# A minibinder for a DUF7260 domain-containing protein

The target is a DUF7260 domain-containing protein from Halosegnis.

Target sequence: MAQTAIESLDEARETLREERRRVADEREAFDRFAHLLAGVEAETPTADTGSRALLVDGGASAGARAVRDHYRSTVMSVPHYDSDYGDSYRESLAIEFGPDVAAALDSGFDARTKQAVHAAARDAHADRDRFVDALDGEAVALANHRERCLAIAEECLDIADEARDCADYGTLDALRTRCLTLEADCDDLAGERQRAVRACRVDLGLPDAYPNLQEYLYAPLGVDYPVLAATTDIAARLRDCRQTVERRLALAS

Starting binder: MLSKSEQIEKMLEFVDVIEEVSGMDFSEMYEEIEESEDEEESIKIIHKYIRKGFPEFIKVVREKNNS

Folding the sequences together gives this model.
């Protein structure tokens, strides 16, 4: 039914809002981490006794411990961290910054390591920023598509209501033509949605064989393409409405 | 609308692509699924790992396109 199609679009919008909030929180966390990291002084690379004592005395330098504390207080402190990730510091670091950066922090915190960690933090922030942009594009598309689906569904109801009490051939023929126009509008809307999904794939650099943003977002809803599904449902109602009008036309002759 | 079983199968194919491309190891996911009480819980577990892996998957794909 048309109500079920709109409910599916609203569920998709809520899912998207929740994902955007999570990714935006992560974006802010990496930005804060990079800012805090700038305040951690790089350790001298000279081979004095202090450098070896720090490594022996816990496996981590003072700078490396400060980086760990900052990472825990930002990236690992987003509200969804435990439920969505639950990783240890070392696991998260290796995933987010790569095994080479994680290994470098085990060995110390010289200027080269600080630069590498800072660059990795900036990259993680930039990745989240691009992802938020993609989610914002999807949100605009969902809102626009929903509005247009609602307008078509309301016109379908108006046609059905007008047709109920009508025996006039000219009026019934106009209603049939209106149904055909709205069916064409649904086809255009579906085509527009398919092109938008392809454009999103191109923007993210995703080859055709790989999963896309919409599959990522809507997998837990059991419908990969809820927007196209909603459009198809409304088109089916329009066809039913047109067939009813056409039967009434045959009787009006 | 997919059945829960069909939905799980499709989501696991997604995980397989993420693992293949990113090199991440999701063996713990299968242990969590085995311990889950029903298909609803399994879907939540798989979705957790997809969320965990998708950003790295996108990053690796982007890096390959730049090389």

Every structure and binding outcome described here comes from computation rather than experiment.

## Leucine 2 to arginine, isoleucine 50 to methionine

These binder mutations are expected to enhance affinity. Arg2, in the N-terminal loop, keeps leucine's backbone hydrogen bond to target Gly222 and adds a salt bridge to target Asp224. In helix 3, flexible Met50 retains the contact with target Tyr216 and also reaches Ala219. Either may contribute, and this variant becomes the template for further mutation.

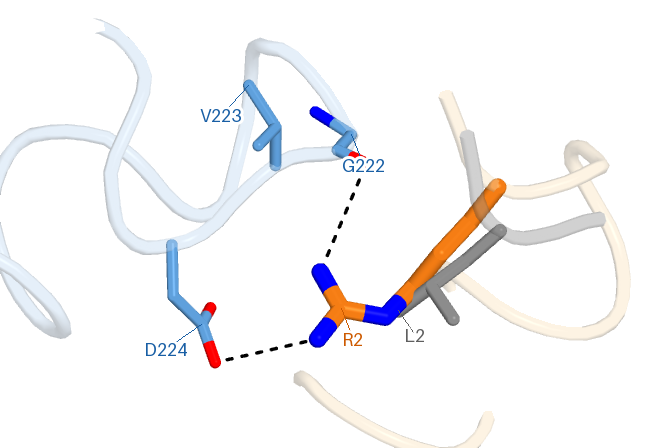
Leucine 2 to arginine near target Gly222 and Asp224, with the old side chain gray, the new one orange and target residues blue. Dashes in these pictures mark polar contacts in a single prediction; the discussion ignores those that don't recur across predictions.

## Glutamine 7 to phenylalanine, phenylalanine 14 to asparagine

Computed binding falls sharply, so the template stays. In helix 1, Phe7 lies against target Glu215 and Ala219 but cannot reproduce glutamine's hydrogen bonds to the Ala219 and Pro220 backbone. Small, polar Asn14 trades aromatic packing on target Pro211, Glu215 and Tyr216 for a contact with Ala209, and the binder shifts.

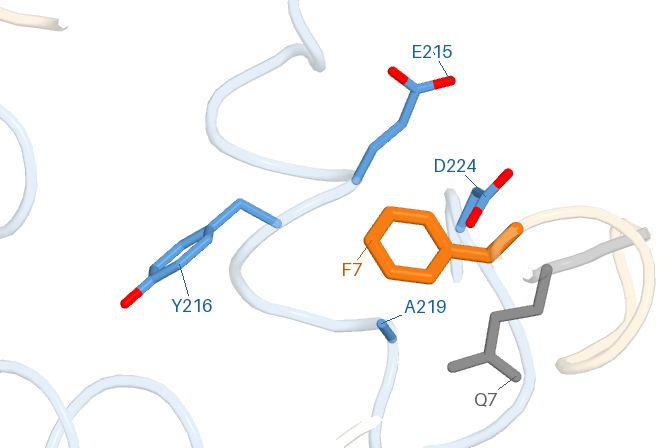
Glutamine 7 to phenylalanine near target Glu215 and Ala219, with the old binder overlaid on the new pose.

## Lysine 59 to isoleucine, asparagine 65 to glutamate

Predicted affinity is essentially unchanged, and neither helix 3 mutation is kept. Ile59 exchanges hydrogen bonds to the backbone of target Ile95 and Glu96 for contact with Asp127. Glu65 only grazes target Gly205, whose backbone the asparagine bonded. These hydrogen bonds appear dispensable.

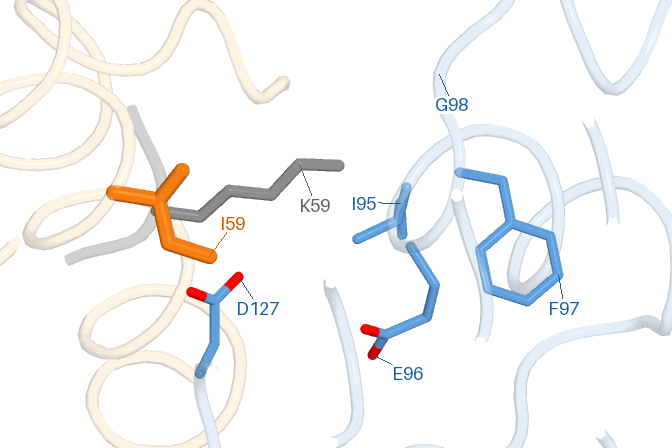
Lysine 59 to isoleucine beside target Ile95, Glu96 and Asp127.

## Arginine 2 to histidine, phenylalanine 54 to isoleucine

This variant is predicted to bind far more weakly and is discarded. Phe54 in helix 3 nestles among target Phe131, Leu213 and Tyr216, whereas isoleucine reaches only Tyr216. His2 hydrogen-bonds to target Asp224 but loses the salt bridge and the bond to target Gly222. Poorer filling of the hydrophobic patch probably matters, though the two effects cannot be separated.

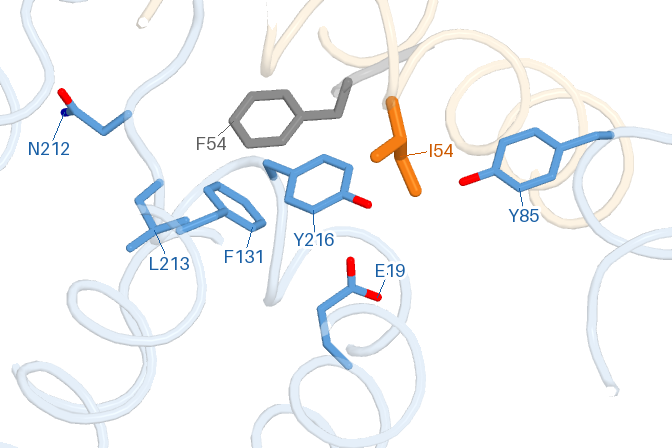
Phenylalanine 54 to isoleucine among target Phe131, Leu213 and Tyr216.

## Arginine 51 to tyrosine, valine 61 to isoleucine

The result is a predicted loss, and the template stands. In helix 3, Tyr51 rests on target Arg22, Asp84 and Tyr216 but lacks the charge for arginine's salt bridges to Glu19 and Asp84. Bulkier Ile61 leaves target Leu206 and Tyr210 for Arg130, Phe131 and Leu204 as the binder repositions.

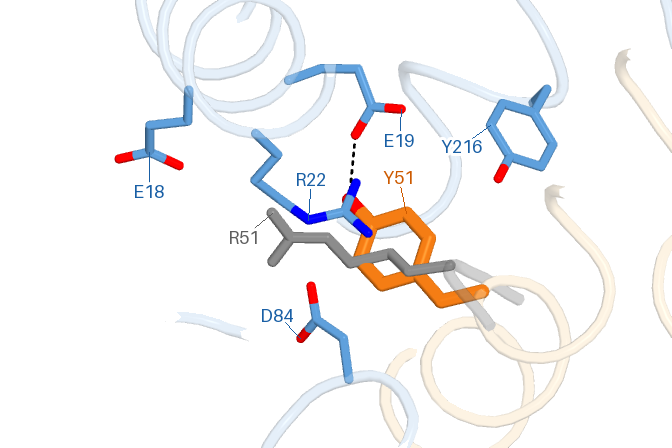
Arginine 51 to tyrosine near target Glu19, Arg22 and Asp84.

## Arginine 2 to lysine, asparagine 65 to glutamine

Computed binding holds about level, leaving the template in place. Lys2 preserves the salt bridge to target Asp224 without the Gly222 bond, suggesting that charge matters more here. Gln65 gives up the hydrogen bond to target Gly205, again at no evident cost.

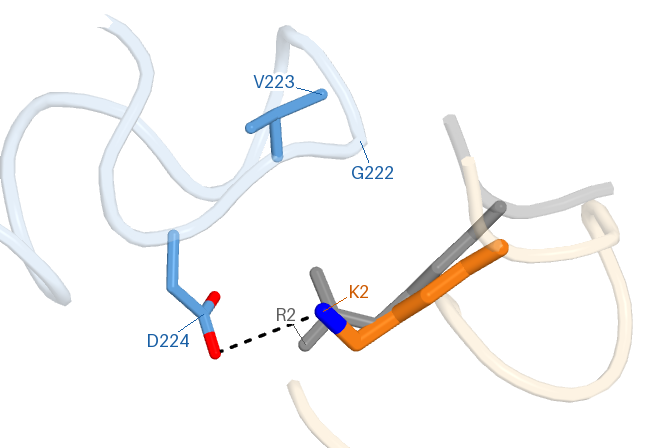
Arginine 2 to lysine beside target Gly222 and Asp224.

## Isoleucine 43 to arginine, lysine 59 to phenylalanine

Predicted affinity decreases steeply, and both mutations are dropped. Arg43 in helix 3 hydrogen-bonds to the backbone of target Pro220, which isoleucine only brushed. Phe59 swaps lysine's hydrogen bonds for contact with target Asp127, much as the tolerated Ile59 did. The contacts do not explain so large a loss.

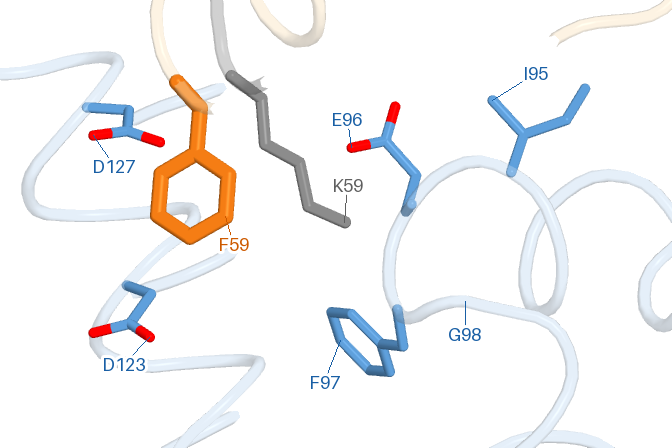
Lysine 59 to phenylalanine near target Ile95, Glu96 and Asp127.

## Glutamine 7 to arginine, arginine 62 to glutamate

A large predicted loss rules this variant out. Arg7 still bonds to the target backbone at Pro220, but no longer at Ala219. In helix 3, Glu62 pairs with target Arg130 but faces like-charged Asp127, arginine's former partner. This repulsion may contribute, as may binder Phe14 parting from target Tyr216.

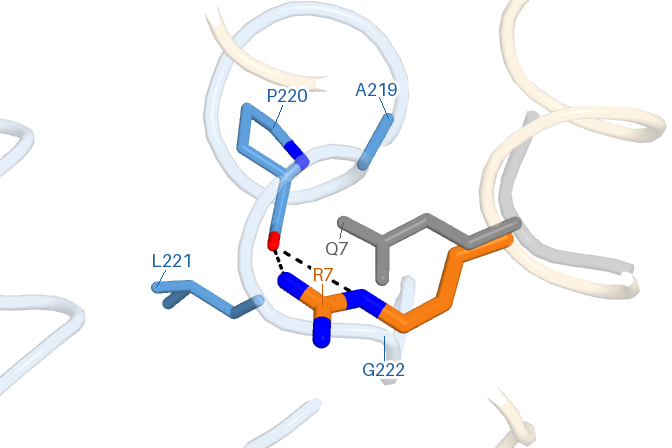
Glutamine 7 to arginine beside target Ala219, Pro220 and Gly222.

## Arginine 2 to tyrosine, glutamine 7 to threonine

The pair is expected to reduce affinity and is not adopted. Neutral Tyr2 touches target Asp224 without a salt bridge and loses the Gly222 bond. Shorter Thr7 forfeits glutamine's hydrogen bonds and scarcely reaches target Ala219, and the binder settles differently.

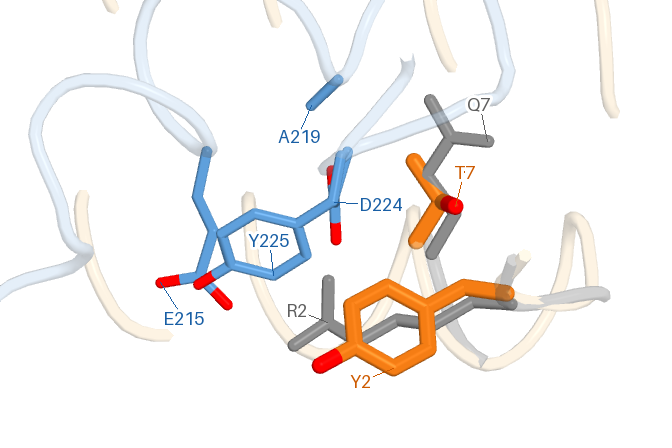
Arginine 2 to tyrosine and glutamine 7 to threonine near target Ala219 and Asp224, with the old binder overlaid on the new pose.

## Glutamine 7 to threonine, valine 61 to alanine

Computed binding goes up, and both mutations enter the template. Thr7 sits against target Pro220 in place of glutamine's hydrogen bonds, while Ala61 keeps target Tyr210 and releases Leu206. Smaller side chains may let the helices seat more comfortably, but the contacts offer no clear explanation.

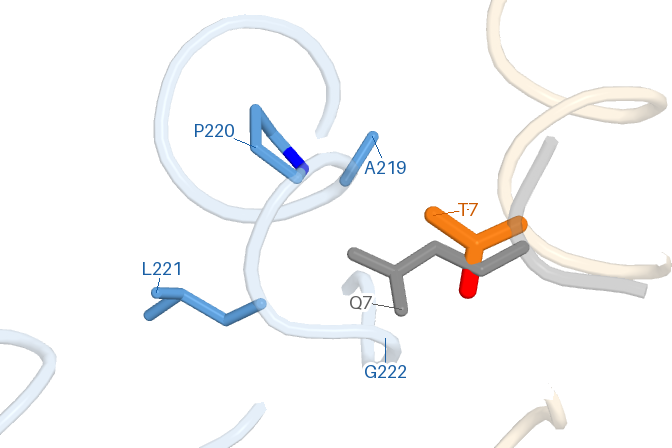
Glutamine 7 to threonine near target Ala219 and Pro220.

## Lysine 48 to tyrosine, lysine 52 to tryptophan

Predicted affinity decreases, so both helix 3 lysines stay. Tyr48 extends its contact from target Asp84 to Ser83 and Tyr85. Trp52 keeps target Tyr85 and adds Ile95, but replaces the Asp87 salt bridge with a hydrogen bond. This acidic stretch seems to prefer positive charge to extra aromatic surface.

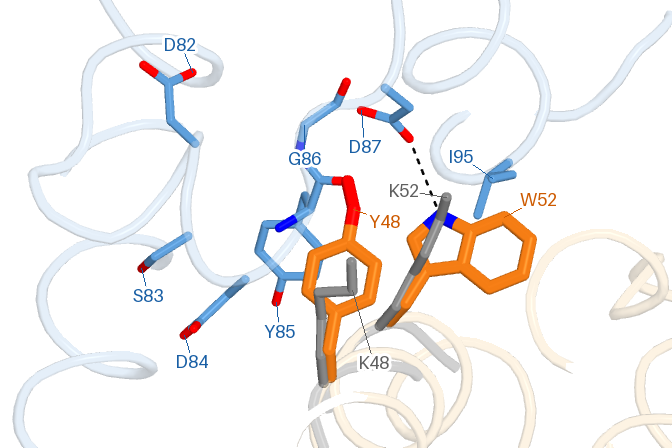
Lysine 48 to tyrosine and lysine 52 to tryptophan along target Asp84, Tyr85 and Asp87.

## Arginine 2 to tyrosine, glutamate 20 to lysine

This variant is predicted to bind more weakly and is set aside. Tyr2 keeps the backbone bond to target Gly222 but offers Asp224 a hydrogen bond instead of a salt bridge. Position 20 in helix 1 has no stable target contact before or after. The missing ion pair is a plausible cause, although Lys20 could act indirectly.

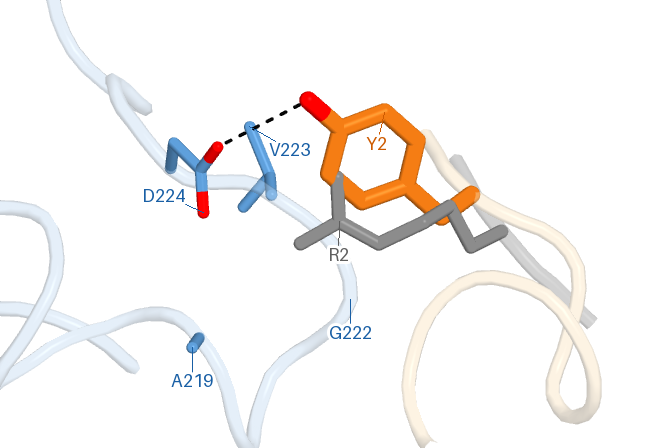
Arginine 2 to tyrosine beside target Gly222 and Asp224.

## Histidine 47 to glutamine, isoleucine 58 to leucine

A predicted gain makes this variant the template. In helix 3, Gln47 touches target Pro220 as histidine did. Ile58 only skimmed target Leu204 and Leu206, whereas Leu58 lies against Phe131 and Leu206, so its branching may suit this hydrophobic patch better. Binder Arg51 also switches its salt bridging from target Asp84 to Glu18 and Glu19, leaving the credit uncertain.

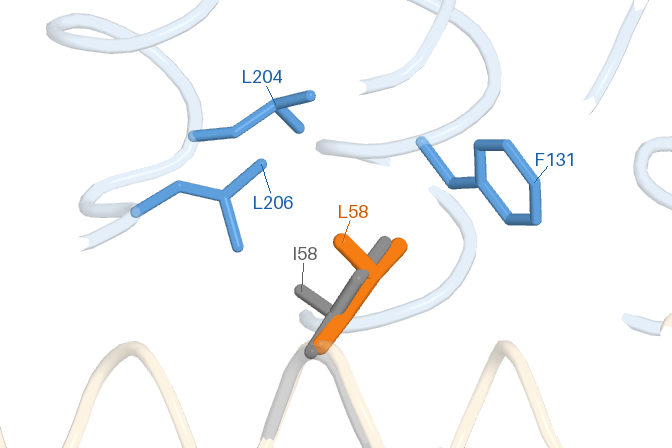
Isoleucine 58 to leucine among target Phe131, Leu204 and Leu206.

## Methionine 24 to leucine, proline 55 to isoleucine

Computed binding goes down, and neither mutation is retained. Leu24, in a loop, loses the longer methionine's contact with target Ile95. Ile55 in helix 3 keeps target Arg128 and adds Phe131, but may disturb nearby packing, since binder Leu58 and Ala61 part from target Leu206 and Tyr210, respectively.

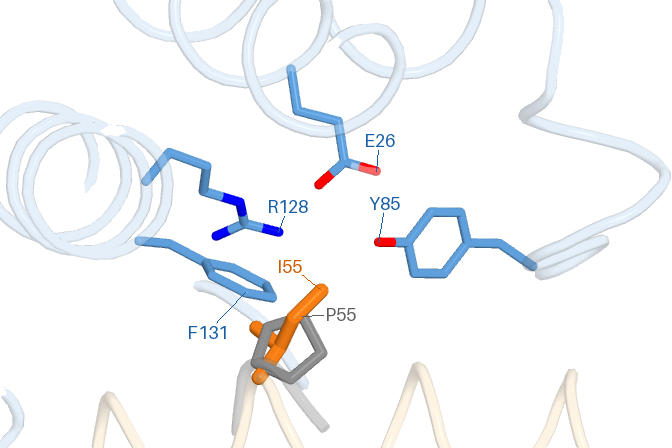
Proline 55 to isoleucine near target Arg128 and Phe131.

## Phenylalanine 57 to tyrosine, arginine 62 to lysine

Predicted affinity hardly moves, and the template is kept. Tyr57 in helix 3 still contacts target Leu206 and Tyr210, while packing against Pro211 gives way to a hydrogen bond to its backbone. Lys62 loses the salt bridge to target Asp127 and remains near like-charged Arg130. The effects may be small or may cancel.

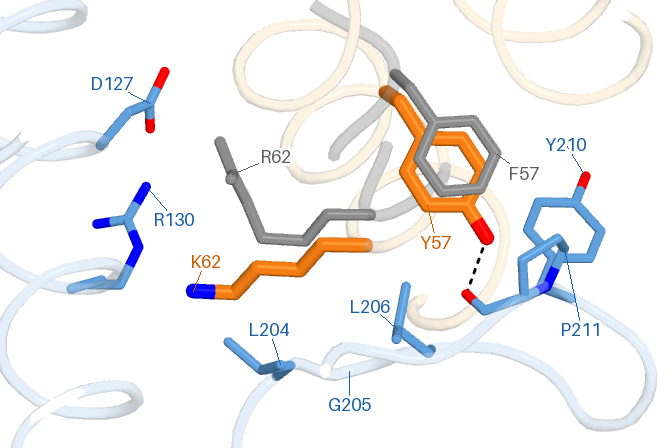
Phenylalanine 57 to tyrosine and arginine 62 to lysine near target Asp127, Arg130, Tyr210 and Pro211.

## The final design

The best design carries Arg2, Thr7, Gln47, Met50, Leu58 and Ala61. It is predicted to bind far more tightly than the starting binder, with a confidently modelled interface.

Final sequence: MRSKSETIEKMLEFVDVIEEVSGMDFSEMYEEIEESEDEEESIKIIQKYMRKGFPEFLKVAREKNNS

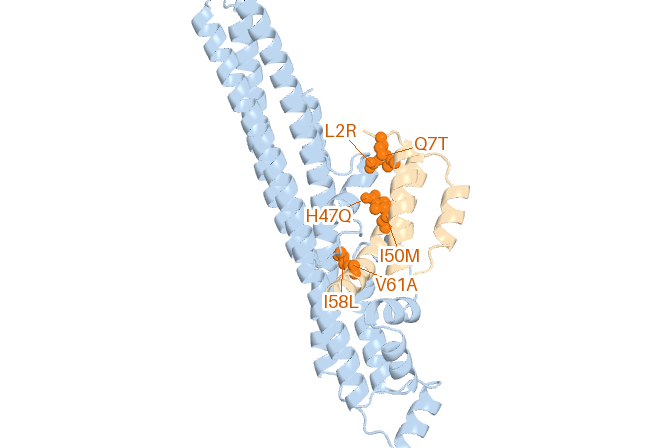
The final complex, with the target pale blue, the binder pale orange and mutated side chains as orange spheres.

## What this target wants from a binder

The predictions favor a hydrophobic center, with aromatic rings at binder positions 14, 54 and 57, methionine at 50 and leucine at 58 covering target Phe131, Leu206, Tyr210, Pro211, Leu213 and Tyr216. Around it they favor positive charges: arginine or lysine at binder position 2 for target Asp224, Arg51 for target Glu18 and Glu19, and Lys48 and Lys52 for target Asp84 and Asp87. Small residues at binder positions 7 and 61 work well together, and position 65 tolerates other polar side chains.

Changes to avoid are those that accompany predicted losses: shrinking binder Phe14 or Phe54, replacing those positive charges with aromatic rings, or making position 62 acidic. Because every variant pairs two mutations, each preference for a single position remains an inference.